# Refining an antibody Fv against a Hymenobacter DUF1018 protein

The target is a DUF1018 domain-containing protein from Hymenobacter, possibly just one domain of it.

Target sequence (residues cited without a prefix): MNPIQPAQLKVLHLLLKECDLVEMKTTLVGSFTSHRATSSKDMTEYEAQCLVDYLKAEHNGRCKKMRGKIIHYLTLLGYVLNDQTPDWRRINEFVKAIGSNNPRKVQLNFLYHSELPKVVSQVEAMYKHEIKRLKP

Starting Fv (heavy chain H: and light chain L:, each numbered sequentially): VH: QVQLVQSGAEVKKPGASVKVSCKASGYTSTDNYMHWVRQAPGQGLEWMGEIYPQSGQINYNEKFNTRVTMTRDTSTSTVYMELSSLRSEDTAVYYCVLEAADELGLPVTYWGQGTTVTVSS VL: DIQLTQSPSFLSASVGDRVTITCSASTSINDVEWYQQKPGKAPKLLIYTTDKLASGVPSRFSGSGSGTEFTLTISSLQPEDFATYYCHQIFDSQSTFGQGTKLEIK

Predicted starting complex, target first:
Amino acid sequence: MNPIQPAQLKVLHLLLKECDLVEMKTTLVGSFTSHRATSSKDMTEYEAQCLVDYLKAEHNGRCKKMRGKIIHYLTLLGYVLNDQTPDWRRINEFVKAIGSNNPRKVQLNFLYHSELPKVVSQVEAMYKHEIKRLKP
Amino acid sequence: QVQLVQSGAEVKKPGASVKVSCKASGYTSTDNYMHWVRQAPGQGLEWMGEIYPQSGQINYNEKFNTRVTMTRDTSTSTVYMELSSLRSEDTAVYYCVLEAADELGLPVTYWGQGTTVTVSS
Amino acid sequence: DIQLTQSPSFLSASVGDRVTITCSASTSINDVEWYQQKPGKAPKLLIYTTDKLASGVPSRFSGSGSGTEFTLTISSLQPEDFATYYCHQIFDSQSTFGQGTKLEIK
């Protein structure tokens, strides 16, 4: 049984923070090790991967609302295909290019929960500005 | 572990068509672009197009726009590229490429093993 | 359609050398990626978003540029760095690779 890898430890701690579950770490480690361990350093590689996969799903669920807002505002701003469904390549090109509010320059579904509020605020401001500009 | 496995080598005559498959495993998201890139012997990389499997949105390189068709089957995590009216200059290794993120959320591309397509009379 | 032209097409250098490869775009673009390809293998991503190292890439690699001119720099060439390098971009839903730069041992 291989021990937890250094990269898994980094991902685990990042995801605990992004899911607002840092205070639940001991409980989660216990659950995923059948109550053998209380420290993430004592997990096996397999147990750690199971916990990481669980936290990825939790993180994805937490991001849904803010991602939905970003997509919604961008579709209102015309980032759509002819059938009015989202134009994902254009949306992701925009998100990667928005400057200081996405300094990692990554596409929408790669943004962490902590990174999303700035992007929501920017696209919301863009939409409100566009509506104001169009009002005579 | 993310792995892209492509269908086997093909030998074709000019004017025929070829359909190459690419099955992804170890990556559960359909919210990621899959690209097709080819490389002729001794030559550089050439982008053929992309598909977004979640929506089916496709963007083709205009060079191939009447000869290439990309499709997907999300239930099997498989994408396909079909190139018709083959010419000798279509002889190349064809790669599928997954535009993804690694475990730390950093951009990475995963490449299939390549499929050699040989077009000869 | 956007064209990427790399310079030089071939480069001969010694271990320990500083190497710079340029990528020129036919029109202004946002960012480029850099790929390394060794013979018989699929390409590997080195640099994304012009200047950000991909995971596991040594810090001797760096990228810079904007607009139409982009560079890849290897600060102290190692034996494993002899390969072909490609710049790549996606703009307006079209993707383009440069023609490649082959880096050889002197």

All structures and outcomes here are computed, so statements about binding describe predicted interface quality, untested by experiment.

## 1. H:N32D and L:D31Y

With H:N32D in CDR-H1 and L:D31Y in CDR-L1, the modelled interface improves greatly. H:Asn32 only grazes Gln107, Asn109 and Phe110, whereas H:Asp32 rests against Phe110. L:Asp31 forms a salt bridge with Lys105, which L:Tyr31 gives up to lie against Lys96. An aromatic ring can suit the long hydrocarbon stem of a lysine.

Elsewhere, H:Tyr52 gains a hydrogen bond to Asn109, H:Pro107 reaches Phe110, and L:Tyr48 bonds to the backbone of Arg104. This suggests a closer overall fit, though neither substitution can be credited alone. Both carry forward.

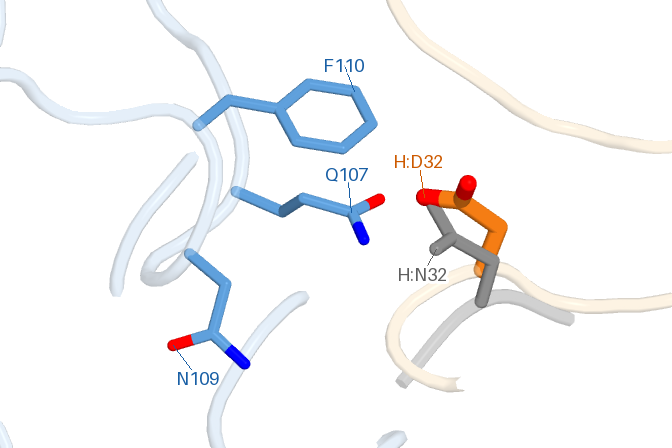
H:N32D beside Gln107, Asn109 and Phe110, with the old side chain in gray, the new one in orange and target residues in blue. Each close-up shows one of several predicted models, with close polar atoms joined by dashes; the description keeps to bonds found in a majority of the models.

## 2. H:Y33N and H:Y52D

The pair H:Y33N in CDR-H1 and H:Y52D in CDR-H2 underperforms the best design so far by a wide margin in silico. H:Tyr33 lies against Arg89 and hydrogen bonds to Asn92 and the backbone of Trp88 and Arg89. H:Tyr52 touches Trp88 and bonds to Asn109.

The variant cannot be placed reliably on the target, so its contacts are unknown. Replacing both rings with short polar groups plausibly leaves too little surface against Trp88 and Arg89. The tyrosines stay.

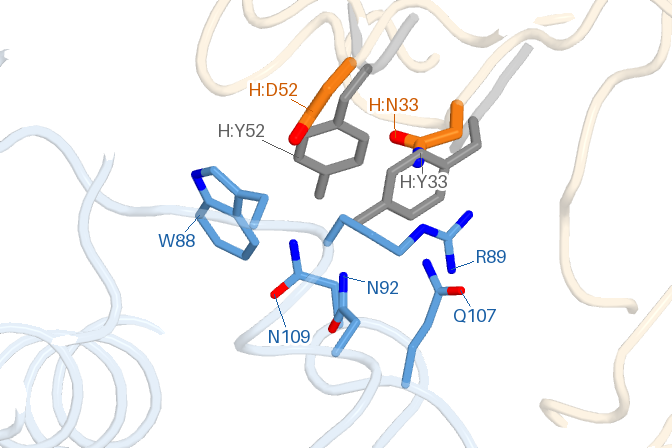
H:Y33N and H:Y52D laid onto the earlier design's pose, near Trp88, Arg89, Asn92 and Asn109.

## 3. H:A101M

H:A101M in CDR-H3 leaves predicted binding about the same. Alanine and methionine both contact Phe110. L:Tyr31 gains a hydrogen bond to Lys96, but H:Leu104 loses its backbone bond to Tyr112 and H:Pro107 loses touch with Phe110. The longer side chain seems to fit at some cost to its neighbours, and alanine is retained.

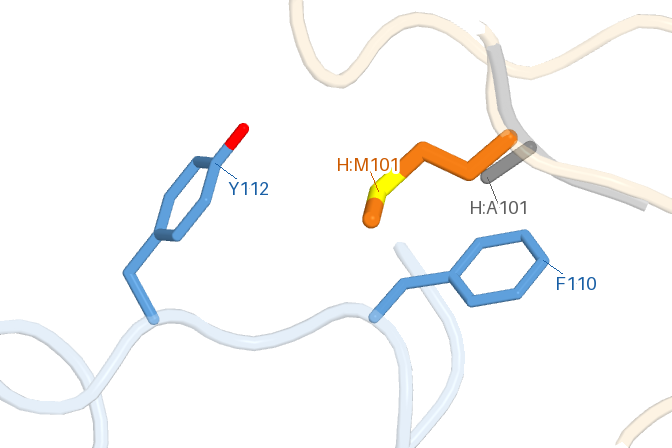
H:A101M next to Phe110 and Tyr112.

## 4. H:S55V and H:L104T

Combining H:S55V in CDR-H2 with H:L104T in CDR-H3 makes the modelled interface deteriorate sharply. H:Ser55 is only marginally in contact with Trp88. H:Leu104 sits against Lys10 and Val11 on a target helix, and its backbone bonds to Tyr112.

No dependable binding pose emerges for the variant. Threonine is shorter and more polar than leucine and may cover that helix poorly, but the valine could also be responsible. Neither is kept.

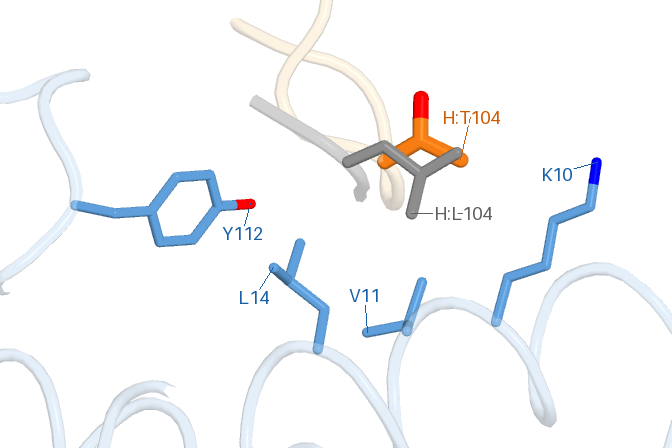
H:L104T laid onto the earlier design's pose, near Lys10, Val11, Leu14 and Tyr112.

## 5. H:S55R and H:L104A

At the same positions, H:S55R with H:L104A is predicted to bind more weakly than the best design so far. H:Arg55 makes fuller contact with Trp88 than serine does. H:Ala104 keeps the backbone bond to Tyr112, which needs no particular side chain, but no longer reaches Lys10 or Val11.

The lost nonpolar contact is a likely cause, although the arginine's own effect is not isolated. Both substitutions are dropped.

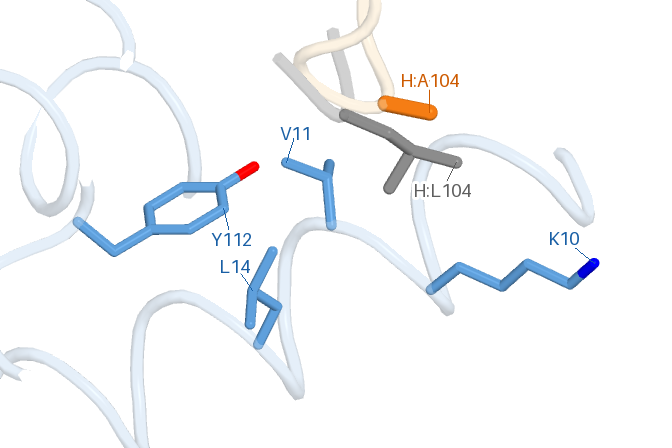
H:L104A with Lys10, Val11, Leu14 and Tyr112.

## 6. H:D31L

The modelled interface holds level with H:D31L in CDR-H1. The aspartate just brushes Asn109, and the leucine finds no consistent partner. H:Asp32 picks up a hydrogen bond to Gln107 and L:Tyr31 contacts Glu93, without net benefit. A hydrophobic side chain has little to offer where it meets no target surface, so H:Asp31 remains.

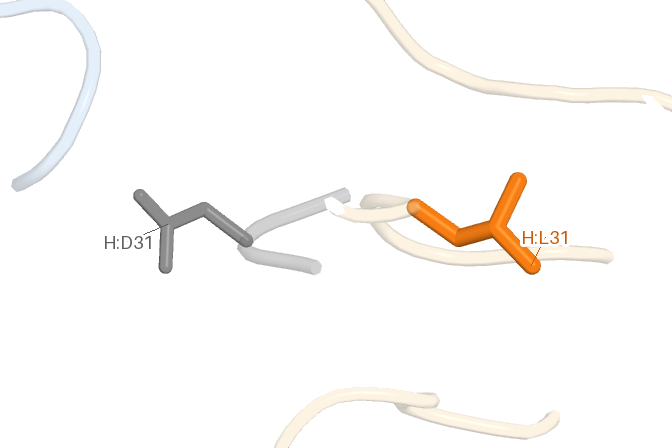
H:D31L with the old binder laid onto the new pose and no target residue near enough to draw.

## 7. H:G105F

H:G105F in CDR-H3 outperforms the best design so far in silico. Glycine contributes only backbone hydrogen bonds, to Arg104 and Tyr112. Phenylalanine keeps the bond to Arg104 and loses the one to Tyr112, while its ring settles against Leu15, His59, Phe110 and Tyr112.

These side chains form a largely hydrophobic, aromatic pocket that glycine cannot fill. Burying a ring there probably more than repays the lost bond. Because this substitution comes alone, the gain can be assigned to it, and it joins those from step 1.

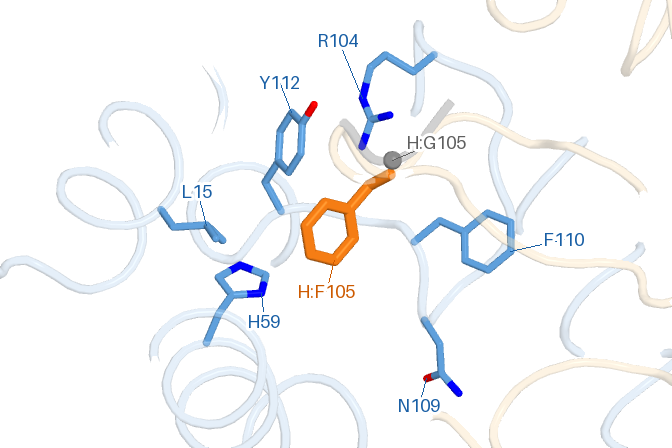
H:G105F among Leu15, His59, Arg104, Phe110 and Tyr112.

## 8. H:Y52F

H:Y52F in CDR-H2 makes no appreciable difference in silico against the design now carrying H:Phe105. Removing the hydroxyl removes the hydrogen bond to Asn109, but the ring still meets Trp88, and H:Gln54 now does too. The hydroxyl therefore looks dispensable while the ring is present. With nothing gained, tyrosine stays.

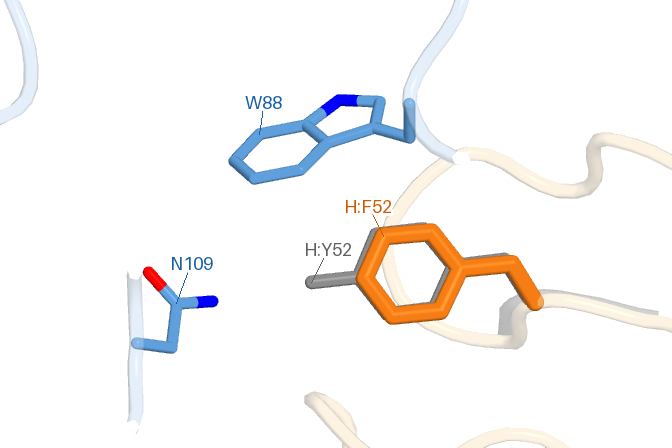
H:Y52F beside Trp88 and Asn109.

## 9. H:Y33A and L:Y48F

Pairing H:Y33A in CDR-H1 with the framework substitution L:Y48F leaves predicted binding essentially unchanged. H:Ala33 has none of the tyrosine's contacts with Trp88, Arg89 and Asn92. L:Phe48 still touches Val106 but cannot bond to the Arg104 backbone. The salt bridge from L:Glu33 to Lys96 also disappears.

H:Gln57 trades its hydrogen bond with Asp87 for one with the Pro86 backbone and leans on Trp88. That may compensate in part, but the contacts do not really explain why so much loss is tolerated. H:Tyr33 appears less essential than step 2 might suggest. The pair is not adopted.

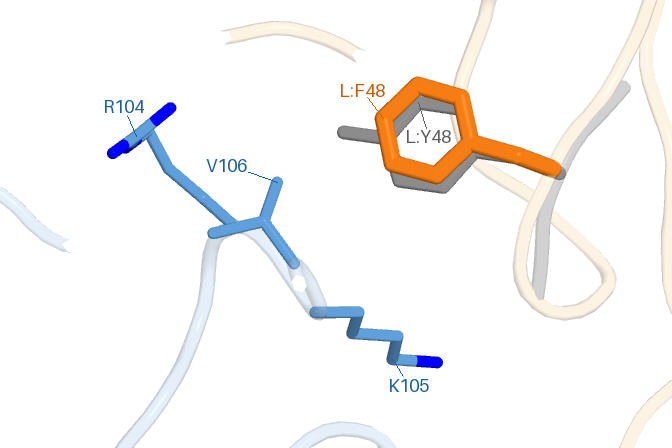
L:Y48F near Arg104, Lys105 and Val106.

## 10. H:A101T and L:Y31W

The modelled interface deteriorates when H:A101T in CDR-H3 accompanies L:Y31W in CDR-L1. Threonine meets Phe110 as alanine does, and tryptophan meets Lys96 as tyrosine does, so the contacts give no explanation.

Size alone at H:101 is an unlikely cause, since methionine is tolerated. Threonine's branching or polarity might be, as might the bulkier ring at L:31. Both are discarded.

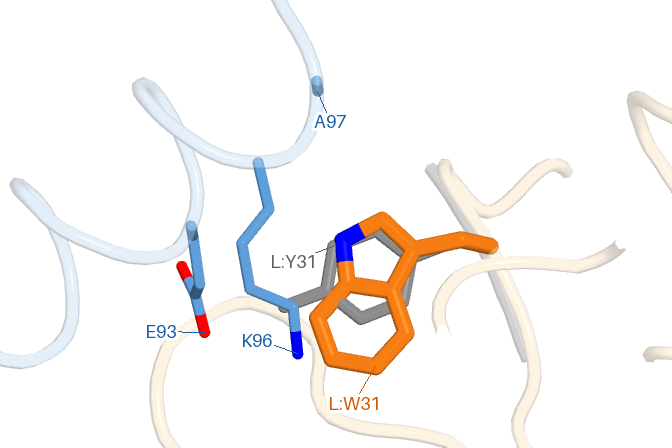
L:Y31W beside Glu93, Lys96 and Ala97.

## 11. H:L106E

In silico, H:L106E in CDR-H3 performs on a par with the best design so far. Leucine hardly reaches Arg104, while glutamate forms a salt bridge with it. However, L:Tyr48 loses its bond to the Arg104 backbone and L:Glu33 its bridge to Lys96. Those losses, plus the cost of stripping water from charged groups, may cancel the benefit. Leucine is kept.

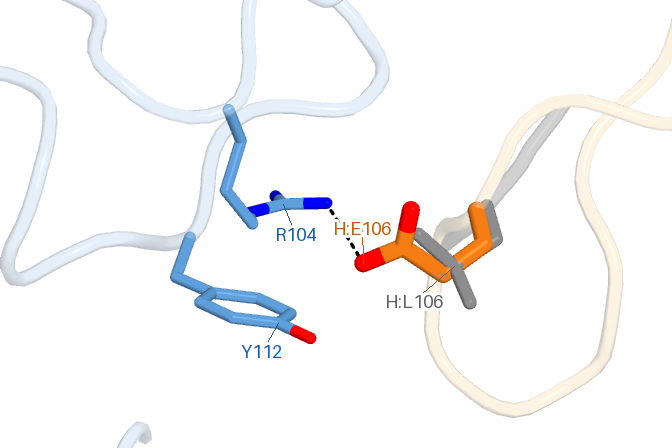
H:L106E near Arg104 and Tyr112.

## 12. L:I90Y

Predicted binding neither tightens nor weakens noticeably with L:I90Y in CDR-L3. Both side chains lie against Arg89. L:Tyr31 gains contact with Glu93 and hydrogen bonds to Glu93 and Lys96. Meanwhile, L:Glu33 and L:Thr49 let go of Lys96, and L:Asp92 loses its backbone bond to Glu93. This looks like an even exchange along the target helix, and isoleucine stays.

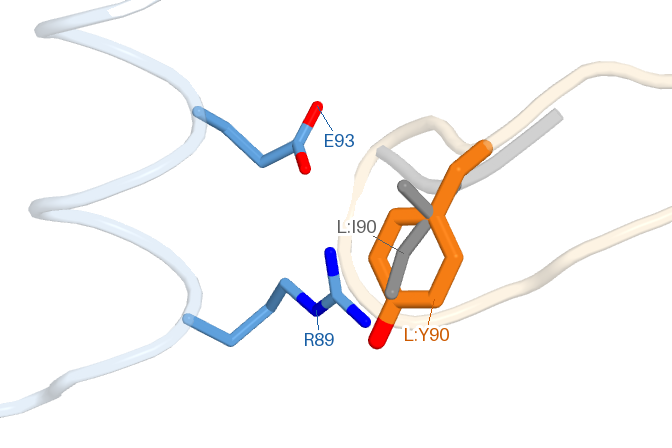
L:I90Y with Arg89 and Glu93.

## 13. L:T49S and L:D92S

With L:T49S in CDR-L2 and L:D92S in CDR-L3, the modelled interface is about as good as before. L:Ser49 preserves the contact with Lys105 and the bond to its backbone but, lacking threonine's methyl group, no longer touches Lys96. L:Ser92 only skims Glu93, where aspartate makes a backbone hydrogen bond.

The bridge from L:Glu33 to Lys96 again vanishes without evident penalty, suggesting that it contributes little. Neither substitution carries forward.

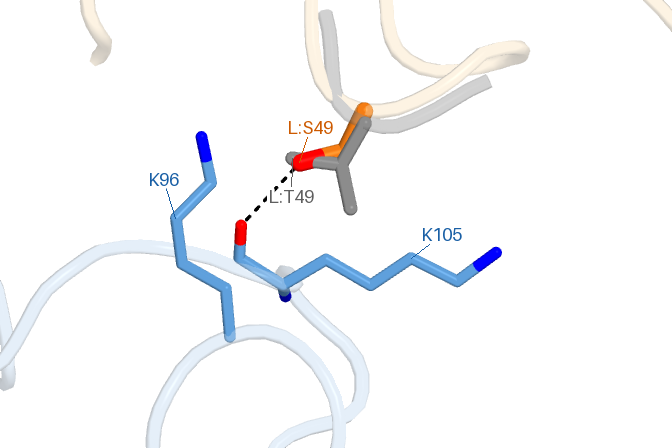
L:T49S next to Lys96 and Lys105.

## 14. H:E50Q and H:L104V

A variant with H:E50Q in CDR-H2 and H:L104V in CDR-H3 is predicted to bind more weakly. Neutral glutamine cannot maintain the glutamate's salt bridge with Arg89 and retains only faint contact. H:Val104 keeps the backbone bond to Tyr112 but touches Leu14 instead of Lys10 and Val11. H:Glu103 also leaves Val11, and L:Glu33 loses its bridge to Lys96.

Either the missing charge or the shorter side chain could account for the decline, and both substitutions are set aside.

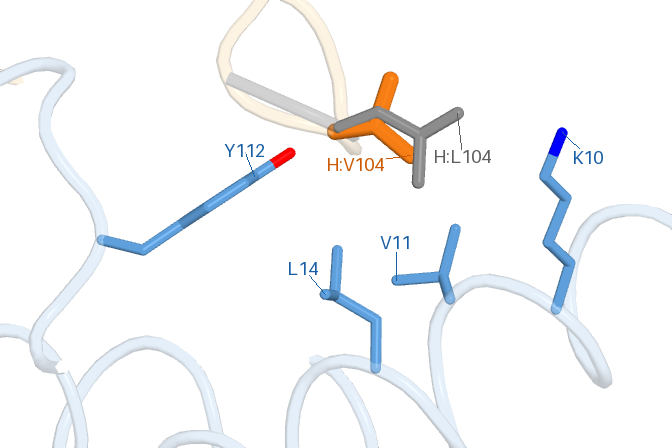
H:L104V among Lys10, Val11, Leu14 and Tyr112.

## What the predictions favor

The best design overall comes from step 7 and carries H:N32D, H:G105F and L:D31Y. It far outperforms the starting Fv in silico, and its interface is modelled with confidence.

Final Fv: VH: QVQLVQSGAEVKKPGASVKVSCKASGYTSTDDYMHWVRQAPGQGLEWMGEIYPQSGQINYNEKFNTRVTMTRDTSTSTVYMELSSLRSEDTAVYYCVLEAADELFLPVTYWGQGTTVTVSS VL: DIQLTQSPSFLSASVGDRVTITCSASTSINYVEWYQQKPGKAPKLLIYTTDKLASGVPSRFSGSGSGTEFTLTISSLQPEDFATYYCHQIFDSQSTFGQGTKLEIK

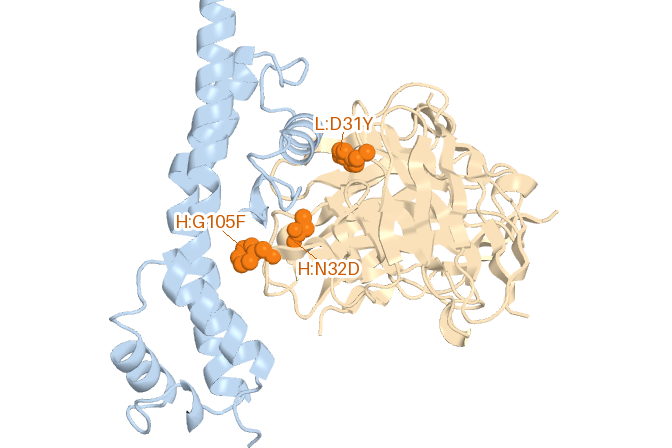
The whole final complex, with the target in pale blue, the binder in pale orange and side chains that differ from the start as orange spheres.

The clearest predicted preference is for an aromatic ring at H:105, filling the pocket of Leu15, His59, Phe110 and Tyr112. Nearby, alanine at H:101 suffices against Phe110. Leucine at H:104 appears to suit Lys10 and Val11: every variant that shortens it fares worse, though each also carries another substitution. H:Asp32 and L:Tyr31 are favored as a pair, with the tyrosine against Lys96.

Around Trp88 and Arg89, the preferred model has a ring at H:52, either tyrosine or phenylalanine, and acidic side chains at H:50 and H:99 facing the arginine. H:Glu103 pairs with Lys56 and L:Asp51 with Lys105, although no step tests those positions.

The predictions argue against making H:33 and H:52 short and polar together, neutralizing H:50 while shortening H:104, or combining H:Thr101 with L:Trp31. Extra bulk at H:101 or L:90, leucine at H:31 and a salt bridge from H:106 bring no computed gain.